Nanobody substitutions at the surface of an M23 family metallopeptidase

The target was an M23 family metallopeptidase from an unclassified Corynebacterium, possibly a single domain of it: MLLGLFPFPIPSRATSTTPLERNYISPITATADPGKITHGFDPPKKKWLAGHRGVDLAATVGQDIYAAQDGVIAFVGIVAGTPVLSIDHNDGIRTTYQPIDVTNPDISQGTVIQAGQVIGKLSPVGISHGQGLHWGARTGKDTYINPLSLLGAPVIRLKPLSNQ

The starting nanobody, numbered sequentially along its chain, was: QVQLQESGGGLVQAGGSLRLSCAASGSISSLNRMGWYRQAPGKLRELVAAIYITGTIRYADSVKGRFTISRDNAKNTVYLQMNSLKAEDTAVYYCNAQENSGYDFENYWGQGTQVTVSS

Modelled complex:
Amino acid sequence: MLLGLFPFPIPSRATSTTPLERNYISPITATADPGKITHGFDPPKKKWLAGHRGVDLAATVGQDIYAAQDGVIAFVGIVAGTPVLSIDHNDGIRTTYQPIDVTNPDISQGTVIQAGQVIGKLSPVGISHGQGLHWGARTGKDTYINPLSLLGAPVIRLKPLSNQ
Amino acid sequence: QVQLQESGGGLVQAGGSLRLSCAASGSISSLNRMGWYRQAPGKLRELVAAIYITGTIRYADSVKGRFTISRDNAKNTVYLQMNSLKAEDTAVYYCNAQENSGYDFENYWGQGTQVTVSS
């Protein structure tokens, strides 16, 4: 039996009686509307290749950044010169927000946060294009998913109808 | 390179109790989080409970007040005390451990232990 050993599939959507389990909000708008998407999700074909492992959302330096879902702060620090914050959520997804200045001293690894809570401000450090916030979602070190798929858009349709 | 071993599953009558244990072994530097997920036939795997090295605890709403997670950091072992079991708790329970390496992280999973609650 080769299948069924993967311990945690990306939940495409729970088929349970809880339709709001994946009702994330945009870290820019604090709503299901992502805001202006300046660069879409384009994961590399192979992990050493270039690609886009999240989405870029338009934002202004100093703008408030919101937690996309309830969770626990997993990381706050500098990664390759860029200030980064990550949150672990109950569904096994870790979201990442960069570049972000975390000015509230009570926000550190292990801090419990709620969806819509301000977690920091858009940092000028690492913004080379003036494009705003990079927002990512992972289920493991190299396992990226499109964070837009987590928003409270129609939960029963993650793919467009084509010829059905 | 972490190995997880669950124990304590089995068959129990509704209203009964079970205690799951999961021990982590191998090349362990620091386990930021340990916890339990469950998967019933035809359903997606869901979080049951998680406990962080900081002492922070998270529960699924469906188990709050009935299940208690605890952790022995010295033994790298997590426990799940399951009380007032219901038929809806029937699932394979998987131990999970997360090891942080700065920005990066690794998730490790056990092979699962069956919990069956008979009415």

All structures and binding outcomes here are computed predictions, and none was tested by experiment.

The first variant combined N100K, Y103W and D104L in the binder's CDR3. Asn100 had hydrogen-bonded to target Arg94, Tyr103 lay against target Phe75, Val79, Val84, Thr96 and Arg138, and Asp104 formed a salt bridge with that arginine. The calculation strongly disfavored the variant and found no reliable pose. A lysine facing Arg94, a bulkier ring and a lost salt bridge could each have contributed.

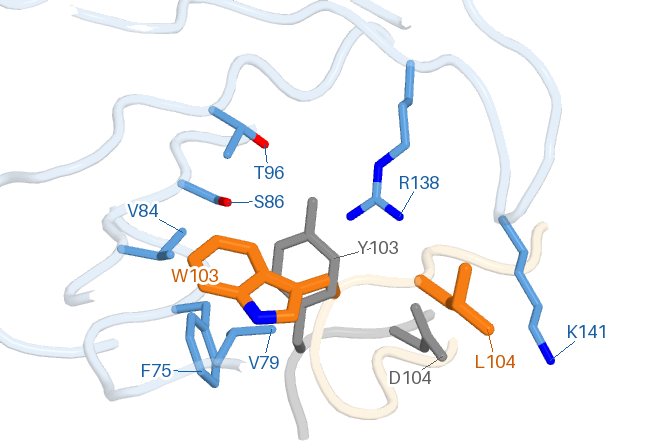
Y103W and D104L, overlaid on the starting pose near target Phe75, Val84 and Arg138, with old side chains gray, new ones orange and target residues blue. In every panel, a dashed line is a polar contact in that particular model; a bond that most other predictions lack is treated as absent in the text.

Q98H and F105S were also made in the starting CDR3. Binder Gln98 had hydrogen-bonded to target Asp88 and Arg94, while Phe105 rested on target Arg94, Arg138, Thr139 and Gly140. The pair was predicted to impair binding severely, leaving no dependable model of the complex. Serine probably could not cover the arginine side chains as a ring does, although the histidine may share the blame.

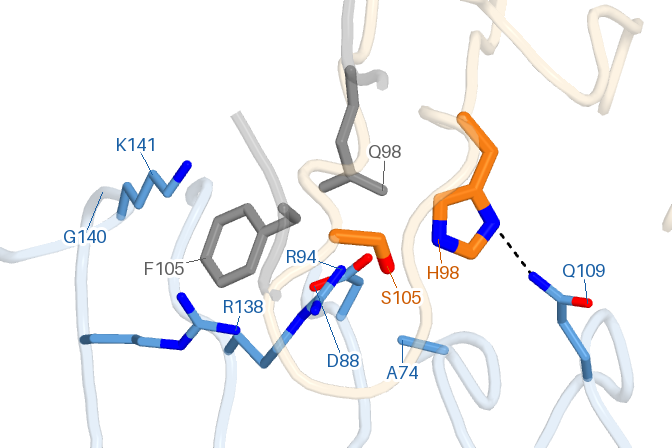
F105S and Q98H among target Asp88, Arg94 and Arg138.

Next came R33L in CDR1, with D104N and F105L. Binder Arg33 only grazed target Asp88 and His89, whereas Asp104 and Phe105 both engaged target Arg138. By the model, this variant was far less likely to bind, and its placement was uncertain. Removing a charge and an aromatic ring together may have left too little holding Arg138.

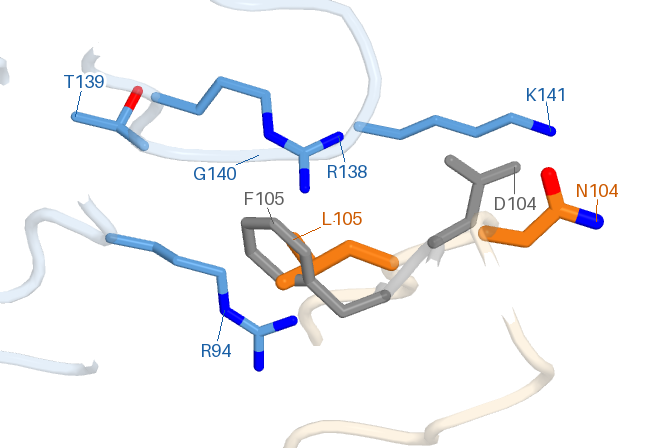
F105L and D104N, overlaid on the starting pose beside target Arg94, Arg138 and Lys141.

Another variant joined T54S and R58S in CDR2 to N100H and Y103I. Thr54 had brushed target Gln109 and Gly110, Arg58 lay on target Val72, Asn100 bonded to target Arg94, and Tyr103 covered the patch around target Phe75. It underperformed badly in silico. With four substitutions and no credible pose, the loss could not be assigned to any one.

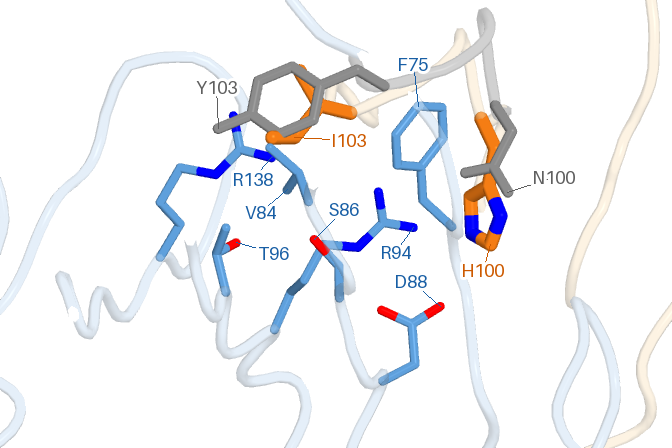
Y103I and N100H near target Phe75, Val84 and Arg94.

N32S and N100Q altered two binder asparagines, which had hydrogen-bonded to target Gln109 and Arg94, respectively. The calculation favored this pair, and it became the baseline. In a shifted pose, Ser32 made no lasting contact, but Gln100 kept the bond to Arg94 and added one to the backbone of target Ala74. Glutamine's extra methylene plausibly let the amide reach both partners, though it was not tested alone.

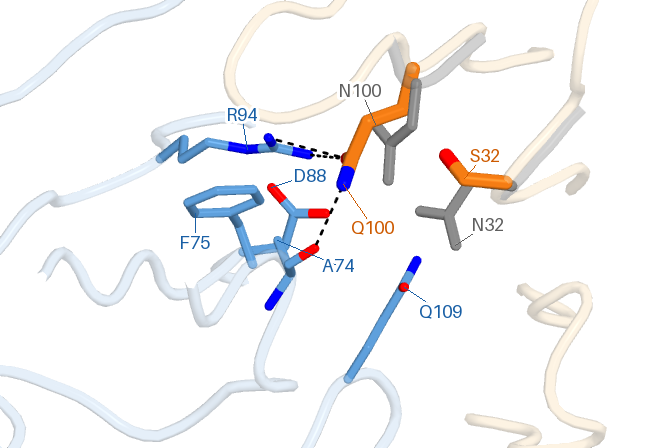
N100Q and N32S with target Ala74, Arg94 and Gln109.

On this baseline, Y52R and Y103H replaced the CDR2 tyrosine lying on target Val72 and the CDR3 tyrosine lying on target Phe75, Val79 and Val84. Predicted binding was greatly impaired, and the model could not settle on a complex. Both substitutions brought more polar groups to nonpolar surfaces, which probably made burial costly.

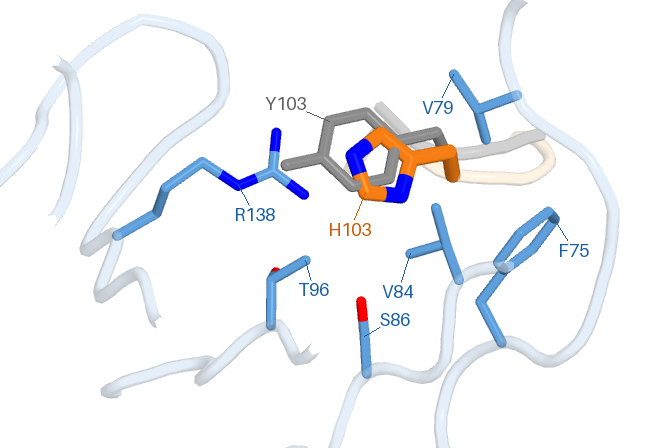
Y103H beside target Phe75, Val79 and Val84.

R33K, I53Q and Y103I were then combined. Binder Arg33 was at the edge of contact with target Asp88, Ile53 had no consistent partner, and Tyr103 still occupied its hydrophobic patch. This variant outperformed the baseline in silico and replaced it. The pose shifted, with Lys33 forming a salt bridge to Asp88 and binder Tyr52 gaining a hydrogen bond to the same carboxylate. Gln53 stayed free, and binder Glu106 left target Lys141. Ile103 covered less surface but retained target Phe75, Val79 and the backbone hydrogen bond to target Arg138. Better pairing with Asp88 may explain the gain, and Y103I had evidently not been enough by itself to doom every design carrying it.

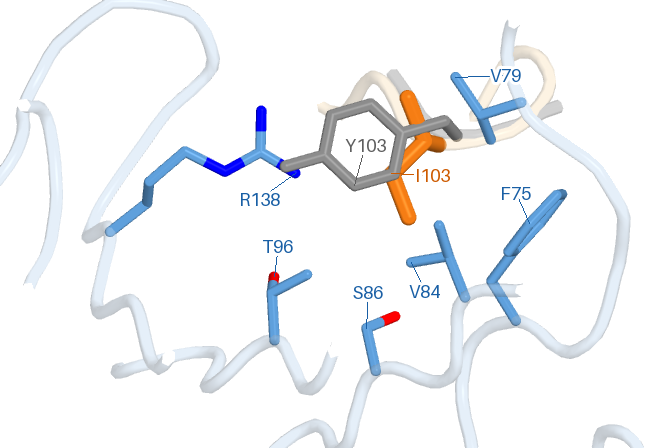
Y103I against target Phe75, Val79, Val84 and Arg138.

The following variant carried K33R, Q98E and S101E. Binder Lys33 had paired with target Asp88, binder Gln98 bonded to target Asp88 and Arg94, and Ser101 had no stable contact. It was disfavored by the calculation. Arg33 preserved the salt bridge and Glu101 found no partner. Glu98 gained a bridge to Arg94 but also sat close to Asp88, and that repulsion may have outweighed the attraction. Binder Asn107 also lost its hydrogen bond to the backbone of target Thr139.

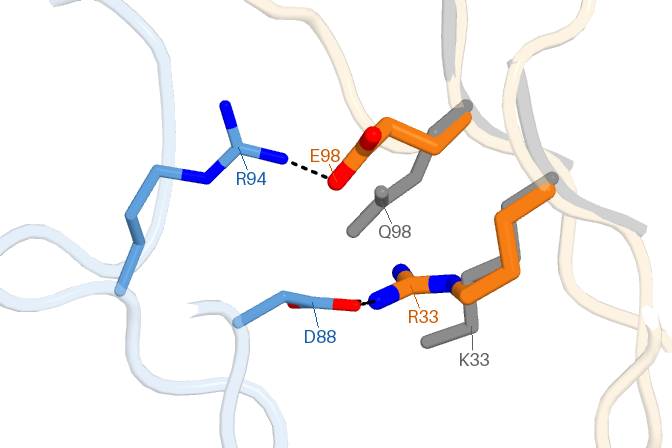
Q98E and K33R next to target Asp88 and Arg94.

Q98E and S101E were tried again, keeping Lys33 and adding N107D at the asparagine that bonded to target Thr139. The model judged binding much less likely. Glu98 again lay between the attraction of target Arg94 and the repulsion of target Asp88, while Asp107 scarcely reached target Lys141. As the pose moved, binder Glu106 paired with Lys141 and Gln100 met target Phe75, but Lys33 approached Arg94, Gln100 lost its bond to target Ala74, and Thr54 drew back from target Gln109 and Gly110. Crowding of like charges was a plausible cause.

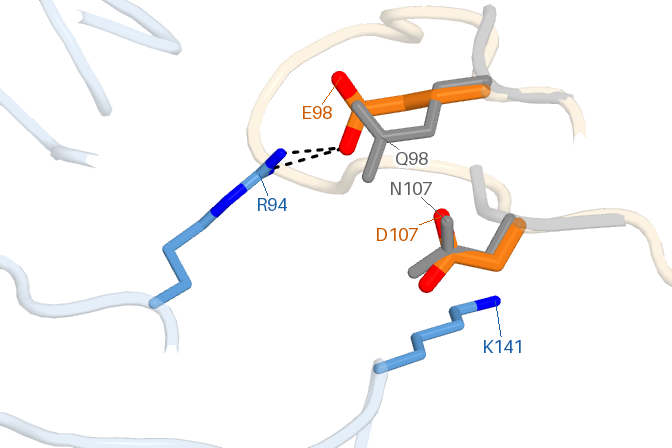
Q98E and N107D near target Arg94 and Lys141, with the earlier binder superposed on the new pose.

K33Y, I103R and D104G changed the binder's partners for target Asp88, the Phe75 and Val79 patch, and Arg138, respectively. The variant fell far below the baseline in silico, with no trustworthy pose. It removed two salt bridges and put a positive charge on a hydrophobic patch beside Arg138, any of which might have been harmful.

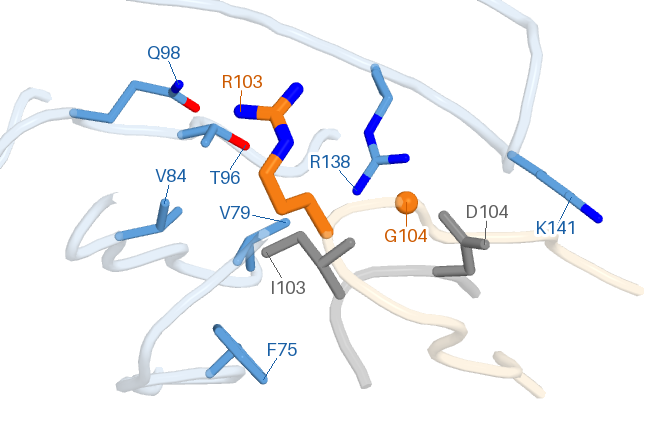
I103R and D104G, overlaid on the baseline pose near target Phe75, Val79 and Arg138.

Q98E, S101E and N107D then returned together with R58L, at a CDR2 arginine that lay on target Val72 and Val112. This combination was predicted to improve binding and became the baseline. Leu58 packed against target Val72, Asp88 and Asn90. In the shifted pose, binder Leu47 gained contact with target Gly92 and Thr56 with target Gly110. Glu98 bridged to target Arg94 without the close approach to Asp88, although Lys33 remained near Arg94 and Gln100 lost its bond to target Ala74.

Because the same three CDR3 substitutions had fared so poorly without it, R58L made the difference in this background. A compact hydrophobic side chain probably seated CDR2 better on Val72 and allowed a pose that accommodated Glu98.

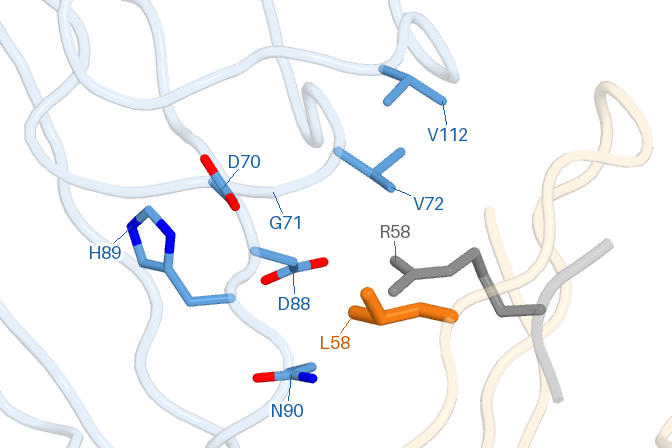
R58L among target Val72, Asp88, Asn90 and Val112.

From there, K33Y, T56M, Y59H and G102F were introduced. Lys33 had bridged to target Asp88, Thr56 touched target Val72 and bonded to the backbone of target Gly110, Tyr59 bonded through its backbone to target Asn90, and Gly102 skimmed target Phe75 and Val79. The calculation heavily disfavored the set and gave no convincing pose. Both variants containing Tyr33 had now done so, consistent with a need for positive charge opposite Asp88, though the lost threonine hydroxyl or the bulk at 102 could also have mattered.

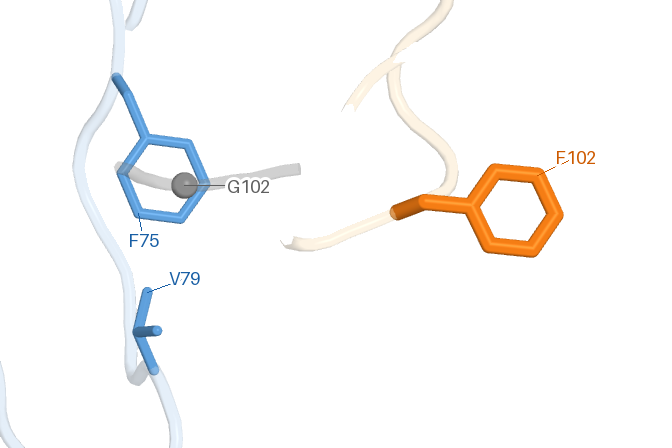
G102F, overlaid on the baseline pose beside target Phe75 and Val79.

T54D, E98D, G102R and F105Y came next. Binder Thr54 and Gly102 made only glancing contacts, Glu98 paired with target Arg94, and Phe105 lay on target Arg94, Arg138 and Lys141. Binding was predicted to suffer greatly, and no pose was well supported. Aspartate may have been too short to reach Arg94, or the new charges at 54 and 102 poorly placed, but the variant could not separate these possibilities.

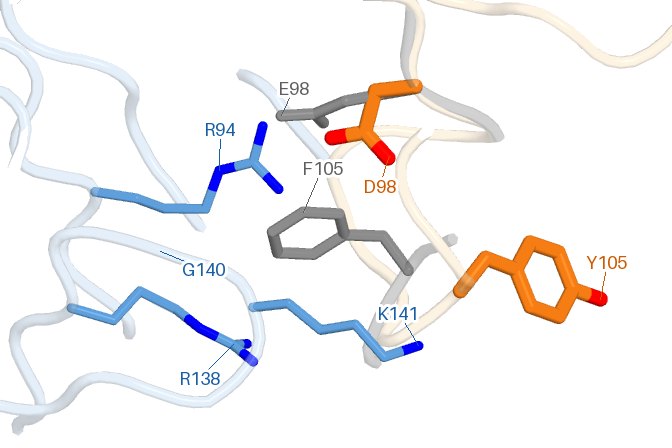
F105Y and E98D, overlaid on the baseline pose near target Arg94, Arg138 and Lys141.

T54R, G102P and D104N altered three peripheral binder residues: Thr54 near target Gln109 and Gly110, Gly102 near target Phe75 and Val79, and Asp104, by now hardly touching target Arg138. Predicted binding was essentially unchanged, so the baseline stood. The pose shifted, Arg54 hydrogen-bonded to target Ser108 and the Gln109 backbone, and binder Ser32 also bonded to Gln109. Pro102 remained marginal and Asn104 lost contact. The new bonds may have been too exposed to water to add much.

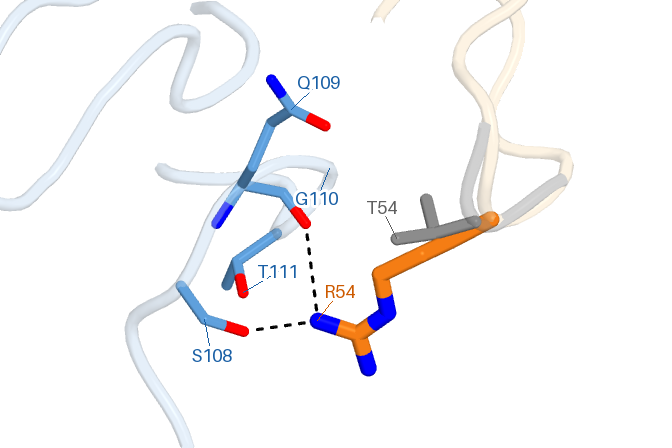
T54R beside target Ser108, Gln109 and Gly110.

The conservative set K33R, E98Q, F105Y and E106D involved the binder's salt bridges to target Asp88, Arg94 and Lys141, along with the ring lying on target Arg138. It performed about as well as the baseline in silico and was not kept. In an adjusted pose, Arg33 and Asp106 maintained their bridges, Gln98 hydrogen-bonded to Arg94, and Tyr105 held its place while adding target Gly140. Each replacement seemingly did the same job, suggesting that a charge at 98 was not essential.

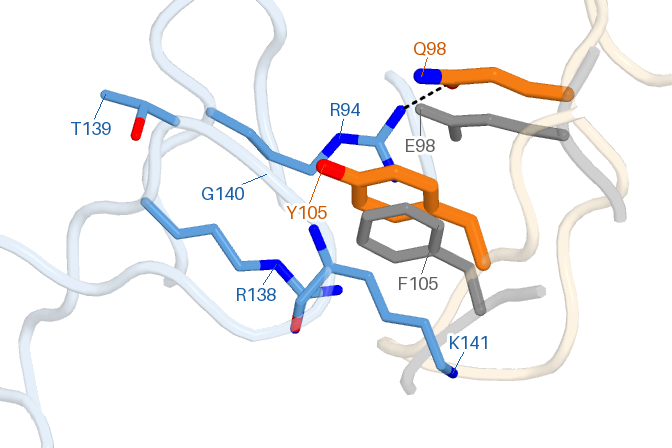
F105Y and E98Q with target Arg94, Arg138, Gly140 and Lys141.

Y59G and F105W changed two binder aromatics whose backbones bonded to target Asn90 and Lys141, respectively. The calculation showed no clear preference, and the baseline remained. Gly59 kept its bond, as expected of a main-chain contact, and binder Leu58 picked up target His89. Trp105 covered target Arg94, Arg138, Gly140 and Lys141 but lost the backbone bond, perhaps offsetting its larger surface.

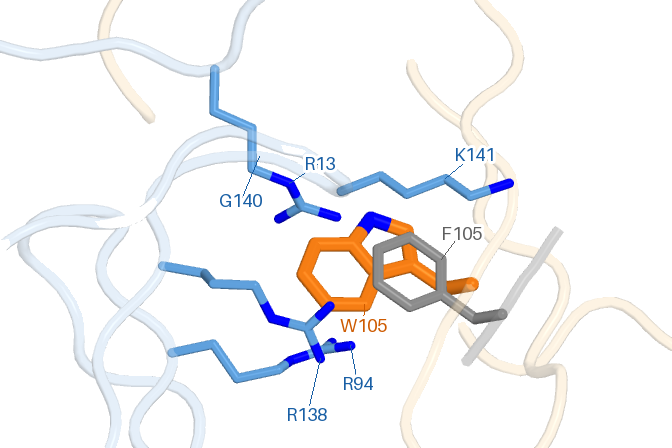
F105W among target Arg94, Arg138, Gly140 and Lys141.

Y52F was paired with F105Y. Binder Tyr52 had packed on target Val72 and hydrogen-bonded to target Asp88, while Phe105 lay on the target's basic side chains. By the model, binding was about equally likely, and neither substitution was retained. With a shift in pose, Phe52 gave up the hydrogen bond but added packing on target Ala74, and Tyr105 reproduced the phenylalanine's contacts. At both positions the ring appeared to matter more than the hydroxyl.

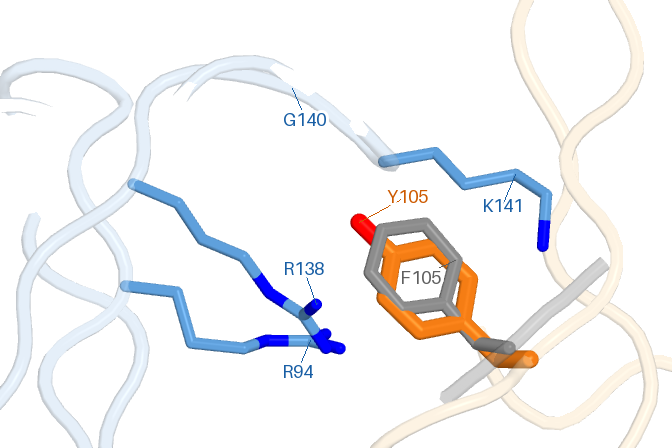
F105Y against target Arg94, Arg138 and Lys141.

The best design overall carried N32S, R33K, I53Q, R58L, Q98E, N100Q, S101E, Y103I and N107D. The calculation favored it strongly over the starting nanobody and modelled its interface with confidence. Its sequence was: QVQLQESGGGLVQAGGSLRLSCAASGSISSLSKMGWYRQAPGKLRELVAAIYQTGTILYADSVKGRFTISRDNAKNTVYLQMNSLKAEDTAVYYCNAEEQEGIDFEDYWGQGTQVTVSS

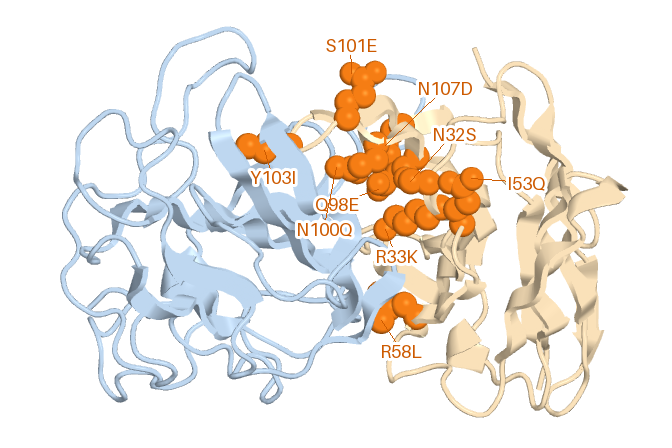
The final complex, with the target pale blue, the binder pale orange and side chains that differ from the start as orange spheres.

The predictions favored a binder that covered the target's exposed nonpolar strand residues and matched the charges beside them. Around target Val72, that meant an aromatic ring at binder position 52 and leucine at 58, supported by Thr56 bonding to target Gly110 and by Leu47, the Tyr59 backbone and Asp61 meeting target Asn90. Target Asp88 was best served by lysine or arginine at 33, and target Arg94 by glutamine at 100 and glutamine or glutamate at 98, with glutamate favored only in the company of Leu58. Position 103 suited a hydrophobic side chain near target Phe75 and Val84, with its backbone bonded to target Arg138. Position 105 accepted phenylalanine, tyrosine or tryptophan across the target's basic side chains, and an acid at 106 complemented target Lys141.

The calculations argued against crowding a carboxylate onto target Asp88. Less certainly, since these substitutions always came with others, they disfavored losing the positive charge at binder position 33, removing the ring at 52 or 105, and placing histidine or arginine at 103.